# Nanobody substitutions against a Thorarchaeota Roadblock/LAMTOR2 domain protein

The starting design is a 122-residue nanobody (VHH) set against a Roadblock/LAMTOR2 domain-containing protein from Candidatus Thorarchaeota. Every structure and outcome here is a computational prediction, and none comes from an assay.

Target sequence, possibly one domain of the protein: MVTYLHKSKIVNCGVDVKAQLNQRGLCMVISQEKLQGILSKLKSQEGVRGVVVTTLEGLPLSSDLDPETTENVAAIITSLVGKALDAVRELREGSLSFLTLDTTKGQINIAPEVNEGLILVVLKNNQ

Starting nanobody: QVQLVESGGGLVQAGGSLRLSCAASGRTSSTLYMGWFRQAPGKERDIVAAITRSGRATYYADSVKGRFTISRDNAKNTVYLQMNSLKPEDTAVYYCNAYVATGPGGGTYDSWGQGTQVTVSS

Folding the sequences together gives this model.
């Protein structure tokens, strides 16, 4: 799904979201508005039941899920992405761009932006 | 709203230790993570450490790794920063932060404490 993998929009918002941890007030105002727009668009797509943005360390930056689920998704998915990055490096397969888990409930789509220190996670129902 | 009250700052010699505390009150169940930021005069406020609500994930700035430890006591809604092996460059006002979800729409805001001064003399 190109919308879920629109990396250029995530990278631009990722820089602004990272600045919140390092404090850039003007950047935070602009990025918060743009980030919410991107997340709302992703959430409105058919079958999407959750969108989480997290740092590589597992700190959730944005989520439309309840806080407990958000923390679990962030922590678990960052651990998985770390292992996937190790595998790609050790197998000399270039860089990790996207990871999908197909489950009996649907899909977990994972778009890491390692240079920006961010991971976008989209949970989808079947269909 | 979430209200934050810091304590534990002070003057300490290089190599010494301090423990900062941050007591949270109000709507703490919506907090995604809490942490500590610091600001030296004329500088931007920089993250020092953060911890999620359950303590499952933590973050440390490179400049404090191995010297500082963040922890939390959920029964008291309190987050601690144990600062060991302090250096003069750790001198700053330390602010407690809570990153709070505003509801199911994905909105968030930061809540800040009043700050506590940490001064490390050589």
């Amino acid at each position: 799904m190109v919308t879920y993998l629109h990396k250029s929009k995530i990278v631009n918002c990722g820089v602004d979201v990272k600045a919140q941890l390092n404090q850039r007030g003007l950047c935070m105002v602009i990025s918060q508005e743009k980030l919410q727009g991107i997340l709302s668009k992703l959430k409105s797509q058919e079958g999407v039941r959750g969108v989480v943005v997290t740092t590589l360390e597992g700190l959730p930056l944005s989520s439309d899920l309840d806080p407990e689920t958000t923390e679990n998704v962030a922590a678990i998915i960052t651990s998985l992405v770390g292992k996937a990055l190790d595998a790609v490096r050790e197998l000399r397969e270039g860089s990790l761009s996207f990871l999908t888990l197909d489950t009996t409930k649907g899909q977990i789509n994972i778009a890491p932006e390692v240079n920006e220190g961010l991971i976008l996670v989209v949970l989808k129902n079947n269909q | 709203q979430v209200q934050l009250v810091e304590s534990g700052g002070g003057l300490v010699q290089a190599g010494g230790s301090l423990r900062l505390s941050c007591a949270a009150s109000g709507r703490t169940s919506s907090t995604l993570y809490m942490g500590w930021f610091r600001q030296a005069p004329g500088k931007e406020r920089d993250i020092v450490a953060a911890i999620t609500r359950s303590g499952r994930a933590t973050y440390y700035a490179d400049s404090v790794k191995g010297r500082f430890t963040i922890s939390r006591d959920n029964a008291k809604n309190t987050v601690y920063l144990q600062m060991n092996s302090l250096k003069p460059e750790d001198t700053a006002v330390y602010y407690c932060n809570a990153y709070v979800a505003t509801g199911p729409g994905g909105g968030t805001y930061d809540s800040w404490g009043q700050g506590t001064q940490v001064t490390v003399s050589s």

Numbering runs sequentially along each chain and follows no antibody scheme. The nanobody sits over target L59, an exposed loop residue contacted by binder Y33, A50, T52 and Y59. CDR2 also hydrogen bonds to E71 and N72 on a nearby target helix. L32 in CDR1 rests against target P67 and T70, and Y99 in CDR3 meets the target strand at L61.

## CDR2 and the target loop and helix

The first variant is T58N, in CDR2, where the threonine only grazes target E57. The substitution is predicted to be harmless, with no real gain. Asparagine makes the same marginal contact, suggesting that little depends on this side chain. The starting design is retained.

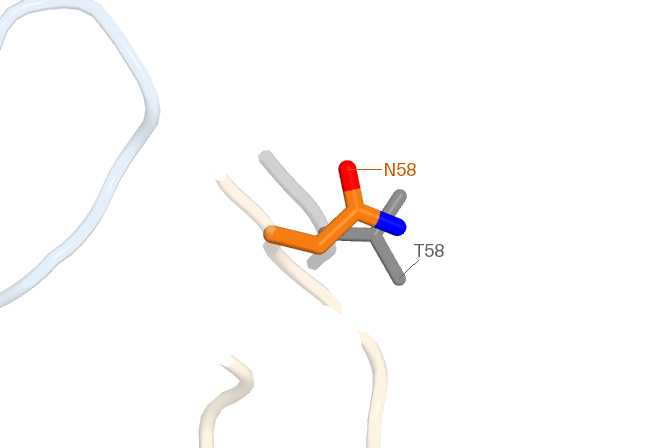
T58N, with no target residue near enough to draw; close-ups show old side chains in gray, new ones in orange and target residues in blue. The close-ups each come from a single predicted structure, whose polar contacts are dashed; a bond that most other predictions lack is treated as absent in the text.

S54R replaces a CDR2 serine that hydrogen bonds to target E71, partly through its backbone. This variant is expected to be a stronger binder. R54 keeps the backbone bond and packs against E71, while binder G55 and R56 gain backbone bonds to that glutamate and R56 also packs against it. The loop seems to close more snugly around the carboxylate, and a positive charge plausibly suits this acidic patch. S54R is carried forward.

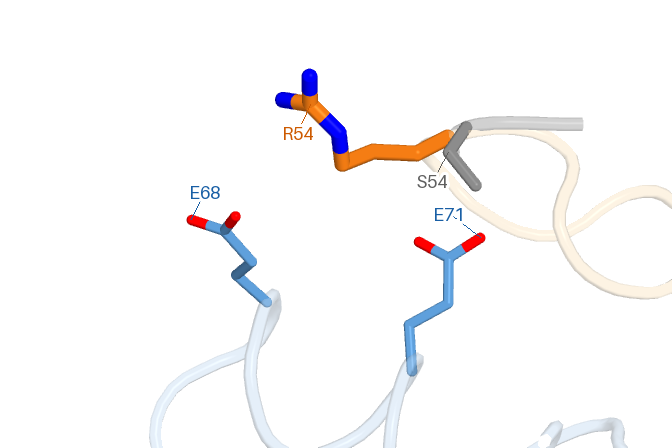
S54R beside target E68 and E71.

Y59V shortens a CDR2 side chain that lies against target E57 and L59. The variant is about as likely to bind, by the model, as the best design so far. The pose shifts, but valine reaches both residues, so a smaller nonpolar group may be enough here. Y59 stays.

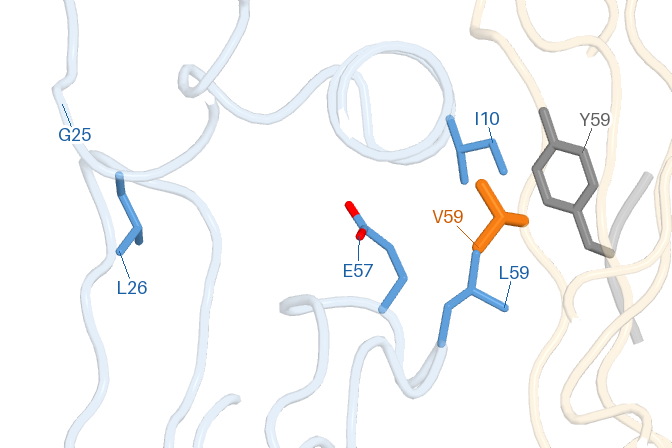
Y59V with target E57, L59 and neighboring residues.

Y33M/T52Y changes two binder residues that contact target L59, with T52 also packing against and hydrogen bonding to E71. The pair is predicted to impair binding severely. The model finds no reliable placement for the nanobody, so there are no new contacts to read. Tyrosine may be too bulky for the threonine's space, but the effect of losing the ring at 33 cannot be separated from this. Neither substitution is kept.

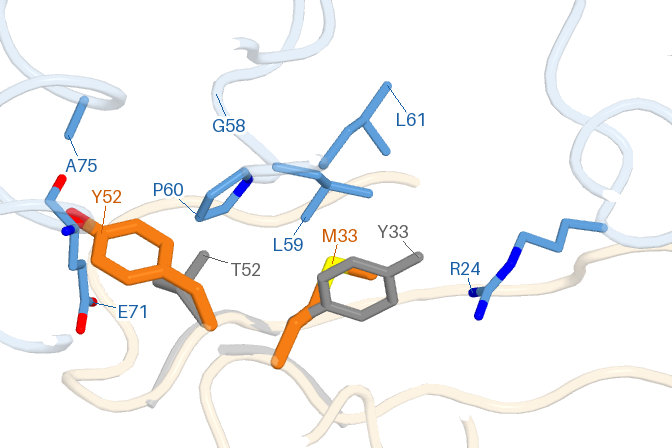
Y33M/T52Y laid onto the earlier design's pose, with target residues including L59 and E71.

R56L alters a CDR2 arginine that packs against target E71 and I76, hydrogen bonds to N72 and binds E71 through its backbone. It outperforms the best design so far in silico. Leucine preserves the backbone bond and rests on E71 and A75. Binder R54 now forms a salt bridge with E71 and takes over the bond to N72, while R53 settles against target P67. A compact nonpolar side chain probably suits the surface around A75, and removing one arginine may free its neighbor to make the polar contacts. R56L joins S54R.

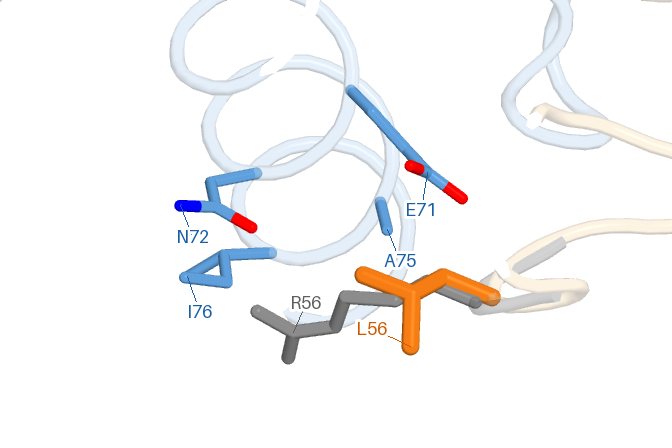
R56L against target E71, N72, A75 and I76.

## CDR1 and the surface around target P67

In L32W/Y33R, the outgoing leucine contacts target P67, and the tyrosine covers L59 and P60 while hydrogen bonding to R24. The variant is expected to be a much weaker binder. W32 spreads over target P60 through S63 as well as P67, and R33 touches L59 and bonds to the P60 backbone. However, the bond to R24 disappears, as does the contact between binder R53 and P67. A charge beside the nonpolar L59 or crowding by tryptophan could each be responsible, and the broader contact evidently does not compensate. The pair is dropped.

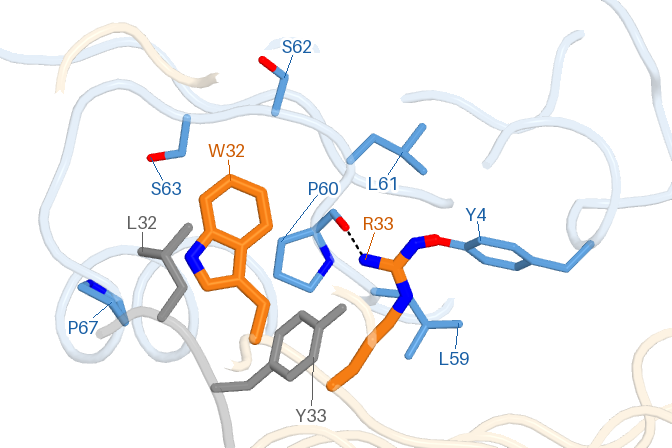
L32W/Y33R with target Y4, L59 through S63, and P67.

S29P substitutes a CDR1 serine that only brushes target P67. It is predicted to be very harmful. Proline makes no lasting target contact, and the pose moves. Binder R53 trades P67 for a salt bridge with E71, and G55 loses its backbone bond to E71. The serine's own contact is too slight to explain this, so its role may be to support the shape of CDR1. S29 stays.

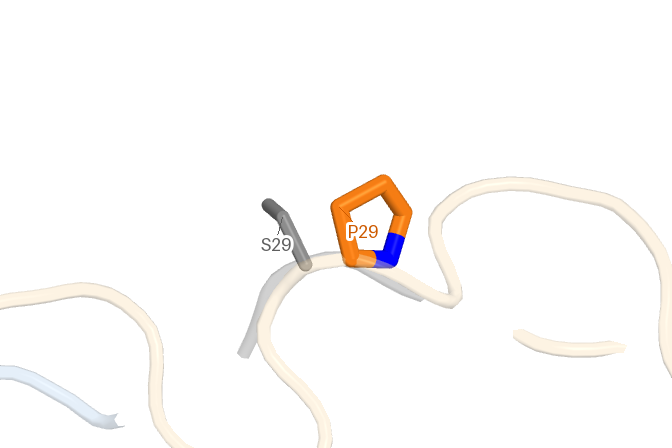
S29P, with no target residue near enough to draw.

## Polar contacts at target E71 and L61

R54N/Y99F spans CDR2 and CDR3. In the best design so far, R54 packs against and forms salt bridges with target E68 and E71, bonds to N72 and holds E71 through its backbone. Y99 lies against target R24 and L61 and hydrogen bonds to the L61 backbone. The variant is far less likely to bind, by the model, and no dependable pose emerges. Asparagine lacks arginine's charge and reach, and phenylalanine lacks tyrosine's hydroxyl, so either loss could matter. Both substitutions are set aside.

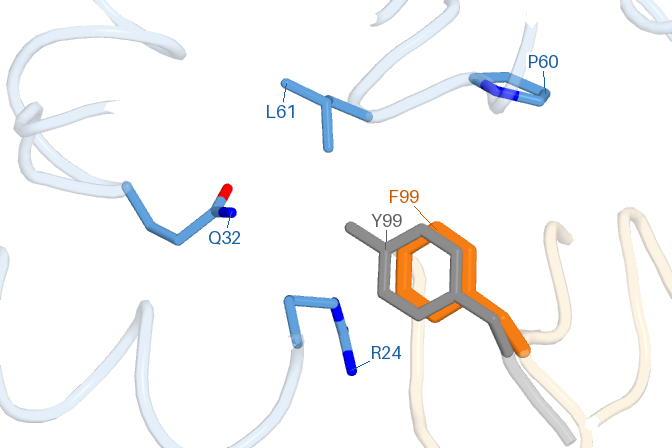
Y99F with target R24, Q32, P60 and L61.

G55S/L56F changes adjacent CDR2 residues whose backbones bond to target E71, with L56 also packing against E71 and A75. This pair underperforms badly in silico, leaving the nanobody's position uncertain. The turn may need a backbone shape that glycine adopts most easily, or phenylalanine may crowd the helix. The variant cannot distinguish these explanations, and it is not kept.

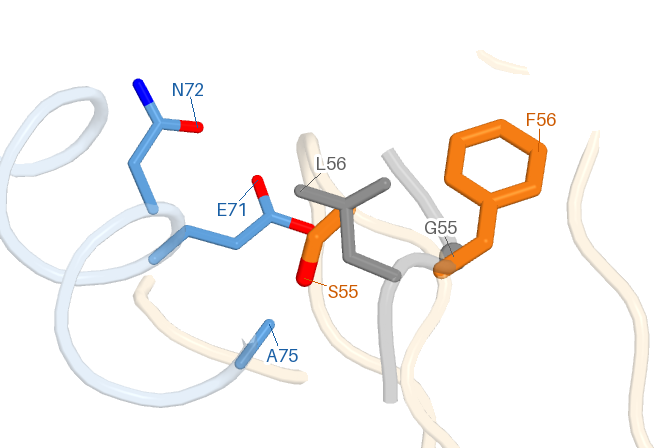
G55S/L56F laid onto the earlier design's pose, beside target E71, N72 and A75.

## CDR3 near target Q32

Y109G removes a CDR3 side chain that makes only glancing contact with target Q32. The substitution is predicted to be harmless. Glycine has no consistent contact with the target, which suggests the ring contributes little. With no clear gain, Y109 remains.

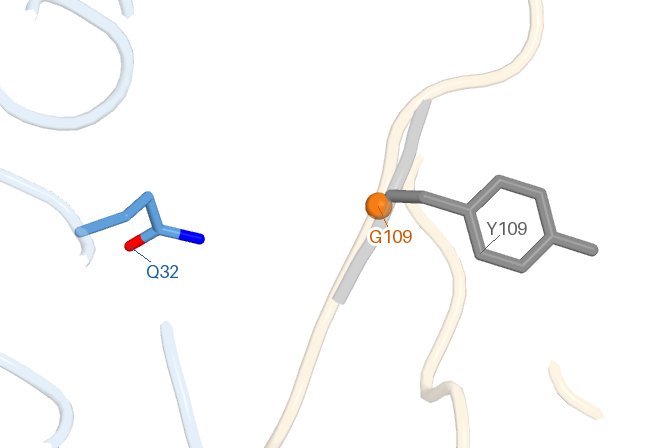
Y109G near target Q32.

Y109R gives the same lightly engaged position a long, charged side chain. It performs on a par with the best design so far in silico. Arginine finds no steady partner, and binder R53 leaves target P67 without apparent cost. Position 109 seems tolerant of both size and charge, and again the tyrosine stays.

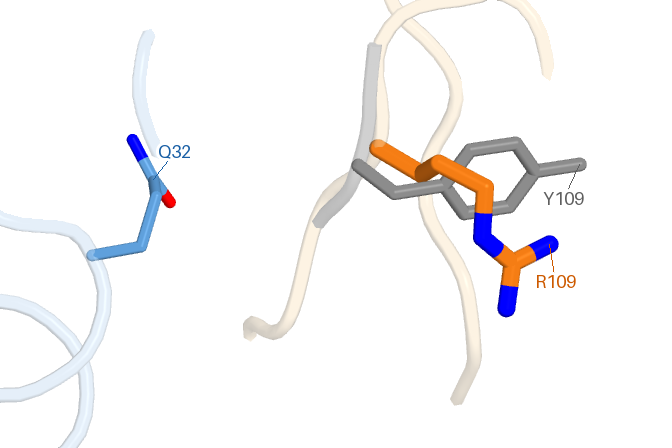
Y109R near target Q32.

## CDR1 and CDR2 along the target helix

S30Q lengthens a CDR1 residue at the fringe of target P67. Predicted binding is essentially unchanged. Glutamine is just as peripheral. Binder L32 gains contact with target P60, while T52 loses L59 and R53 loses P67, apparently with little net effect. The substitution is not carried forward.

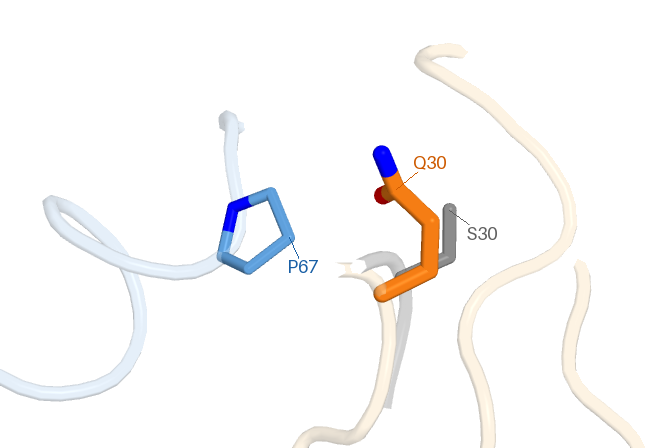
S30Q near target P67.

S29F puts an aromatic ring in place of the serine that skims target P67. The variant is expected to be a far weaker binder. Phenylalanine has no stable target contact, and the nanobody shifts. Binder Y33 and R53 engage E71, but T52 loses its hold on that residue and L32 leaves P67. As with proline, the harm appears indirect, consistent with CDR1 relying on a small, adaptable residue here. S29 is retained.

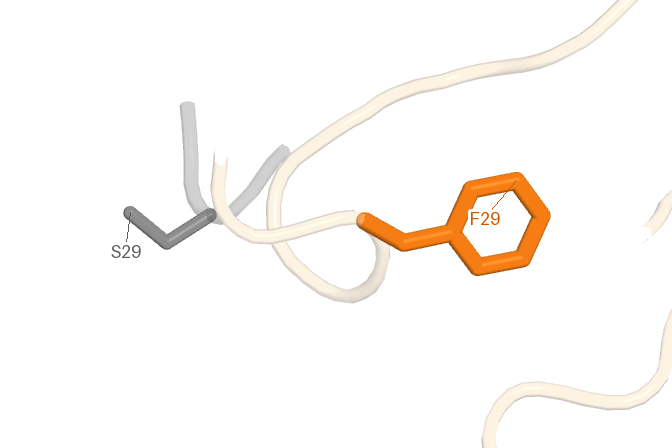
S29F with the old binder laid onto the new pose and no target residue near enough to draw.

R54H replaces only the CDR2 arginine that pairs with target E68 and E71 and bonds to N72. It is predicted to impair binding sharply, and no trustworthy pose results. Histidine is shorter and mostly uncharged, so it probably cannot maintain those interactions. Charge may not be the whole explanation, since the starting design docks with serine here, and the rigid ring may also fit the turn poorly. R54 stays.

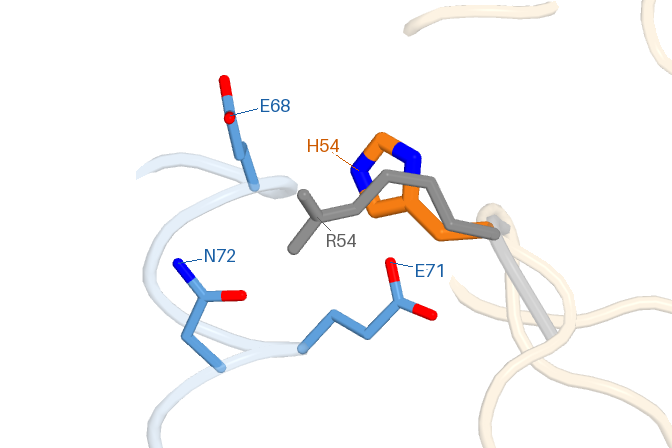
R54H laid onto the earlier design's pose, beside target E68, E71 and N72.

Y33F/R53W changes the CDR1 tyrosine that covers target L59 and P60 and bonds to R24, along with the CDR2 arginine resting on P67. The pair is predicted to improve binding. The pose shifts, with F33 still on L59 and W53 only grazing E71. Binder L56 gains packing against N72, while R54 loses its bond to that residue. Phenylalanine may suit the nonpolar L59, but the contacts do not clearly explain the gain, and neither substitution is tested alone. Both are kept.

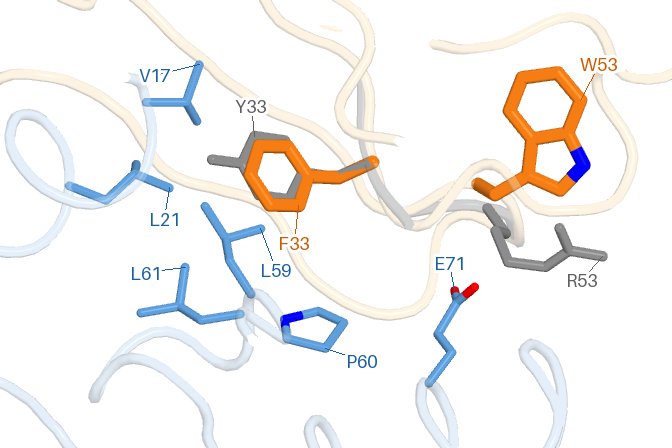
Y33F/R53W with the old binder laid onto the new pose, near target residues including L59, P60 and E71.

## The resulting interface

The best design overall is Y33F/R53W/S54R/R56L. It is far more likely to bind than the starting design, by the model, and its interface is predicted with confidence.

Final nanobody: QVQLVESGGGLVQAGGSLRLSCAASGRTSSTLFMGWFRQAPGKERDIVAAITWRGLATYYADSVKGRFTISRDNAKNTVYLQMNSLKPEDTAVYYCNAYVATGPGGGTYDSWGQGTQVTVSS

Beyond the contacts around target L59 and E71, framework residues F37, R45, I47 and W112 meet a patch formed by target Y4, V17, Q20 and L21. In CDR3, Y99, G106 and T108 hydrogen bond to target K18 and L61, to S62 and to Q32, respectively.

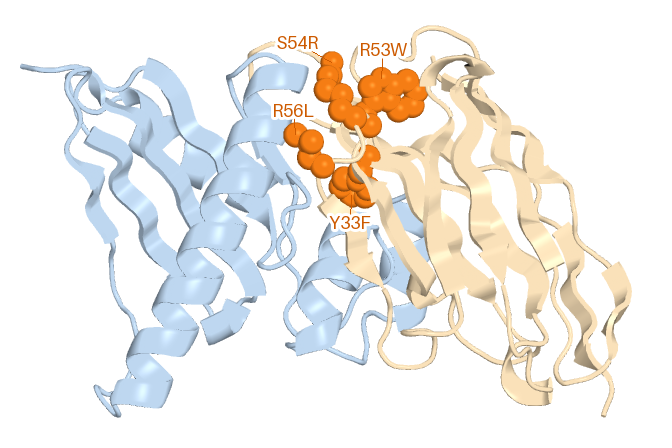
The final complex, with the target in pale blue, the binder in pale orange and side chains that differ from the start as orange spheres.

## What the target asks of a binder

The predictions favor a binder that covers target L59 with uncharged side chains and wraps a loop around target E71. At L59, that means an aromatic ring at binder position 33, small residues at 50 and 52, and tyrosine or valine at 59. At E71, they favor the T52 hydroxyl, backbone bonds from 54 through 56, arginine at 54 for the acidic patch and leucine at 56 against target A75. Binder L32, G55 and Y99 are best left in place, although each is varied only in a pair.

Binder positions 30, 58 and 109 tolerate the substitutions tried but offer no predicted gain. The predictions argue against proline or phenylalanine at 29, histidine at 54, and the pairs Y33M/T52Y, L32W/Y33R, R54N/Y99F and G55S/L56F. They favor preserving the loop shapes that hold L59 and E71, even at positions that scarcely contact the target.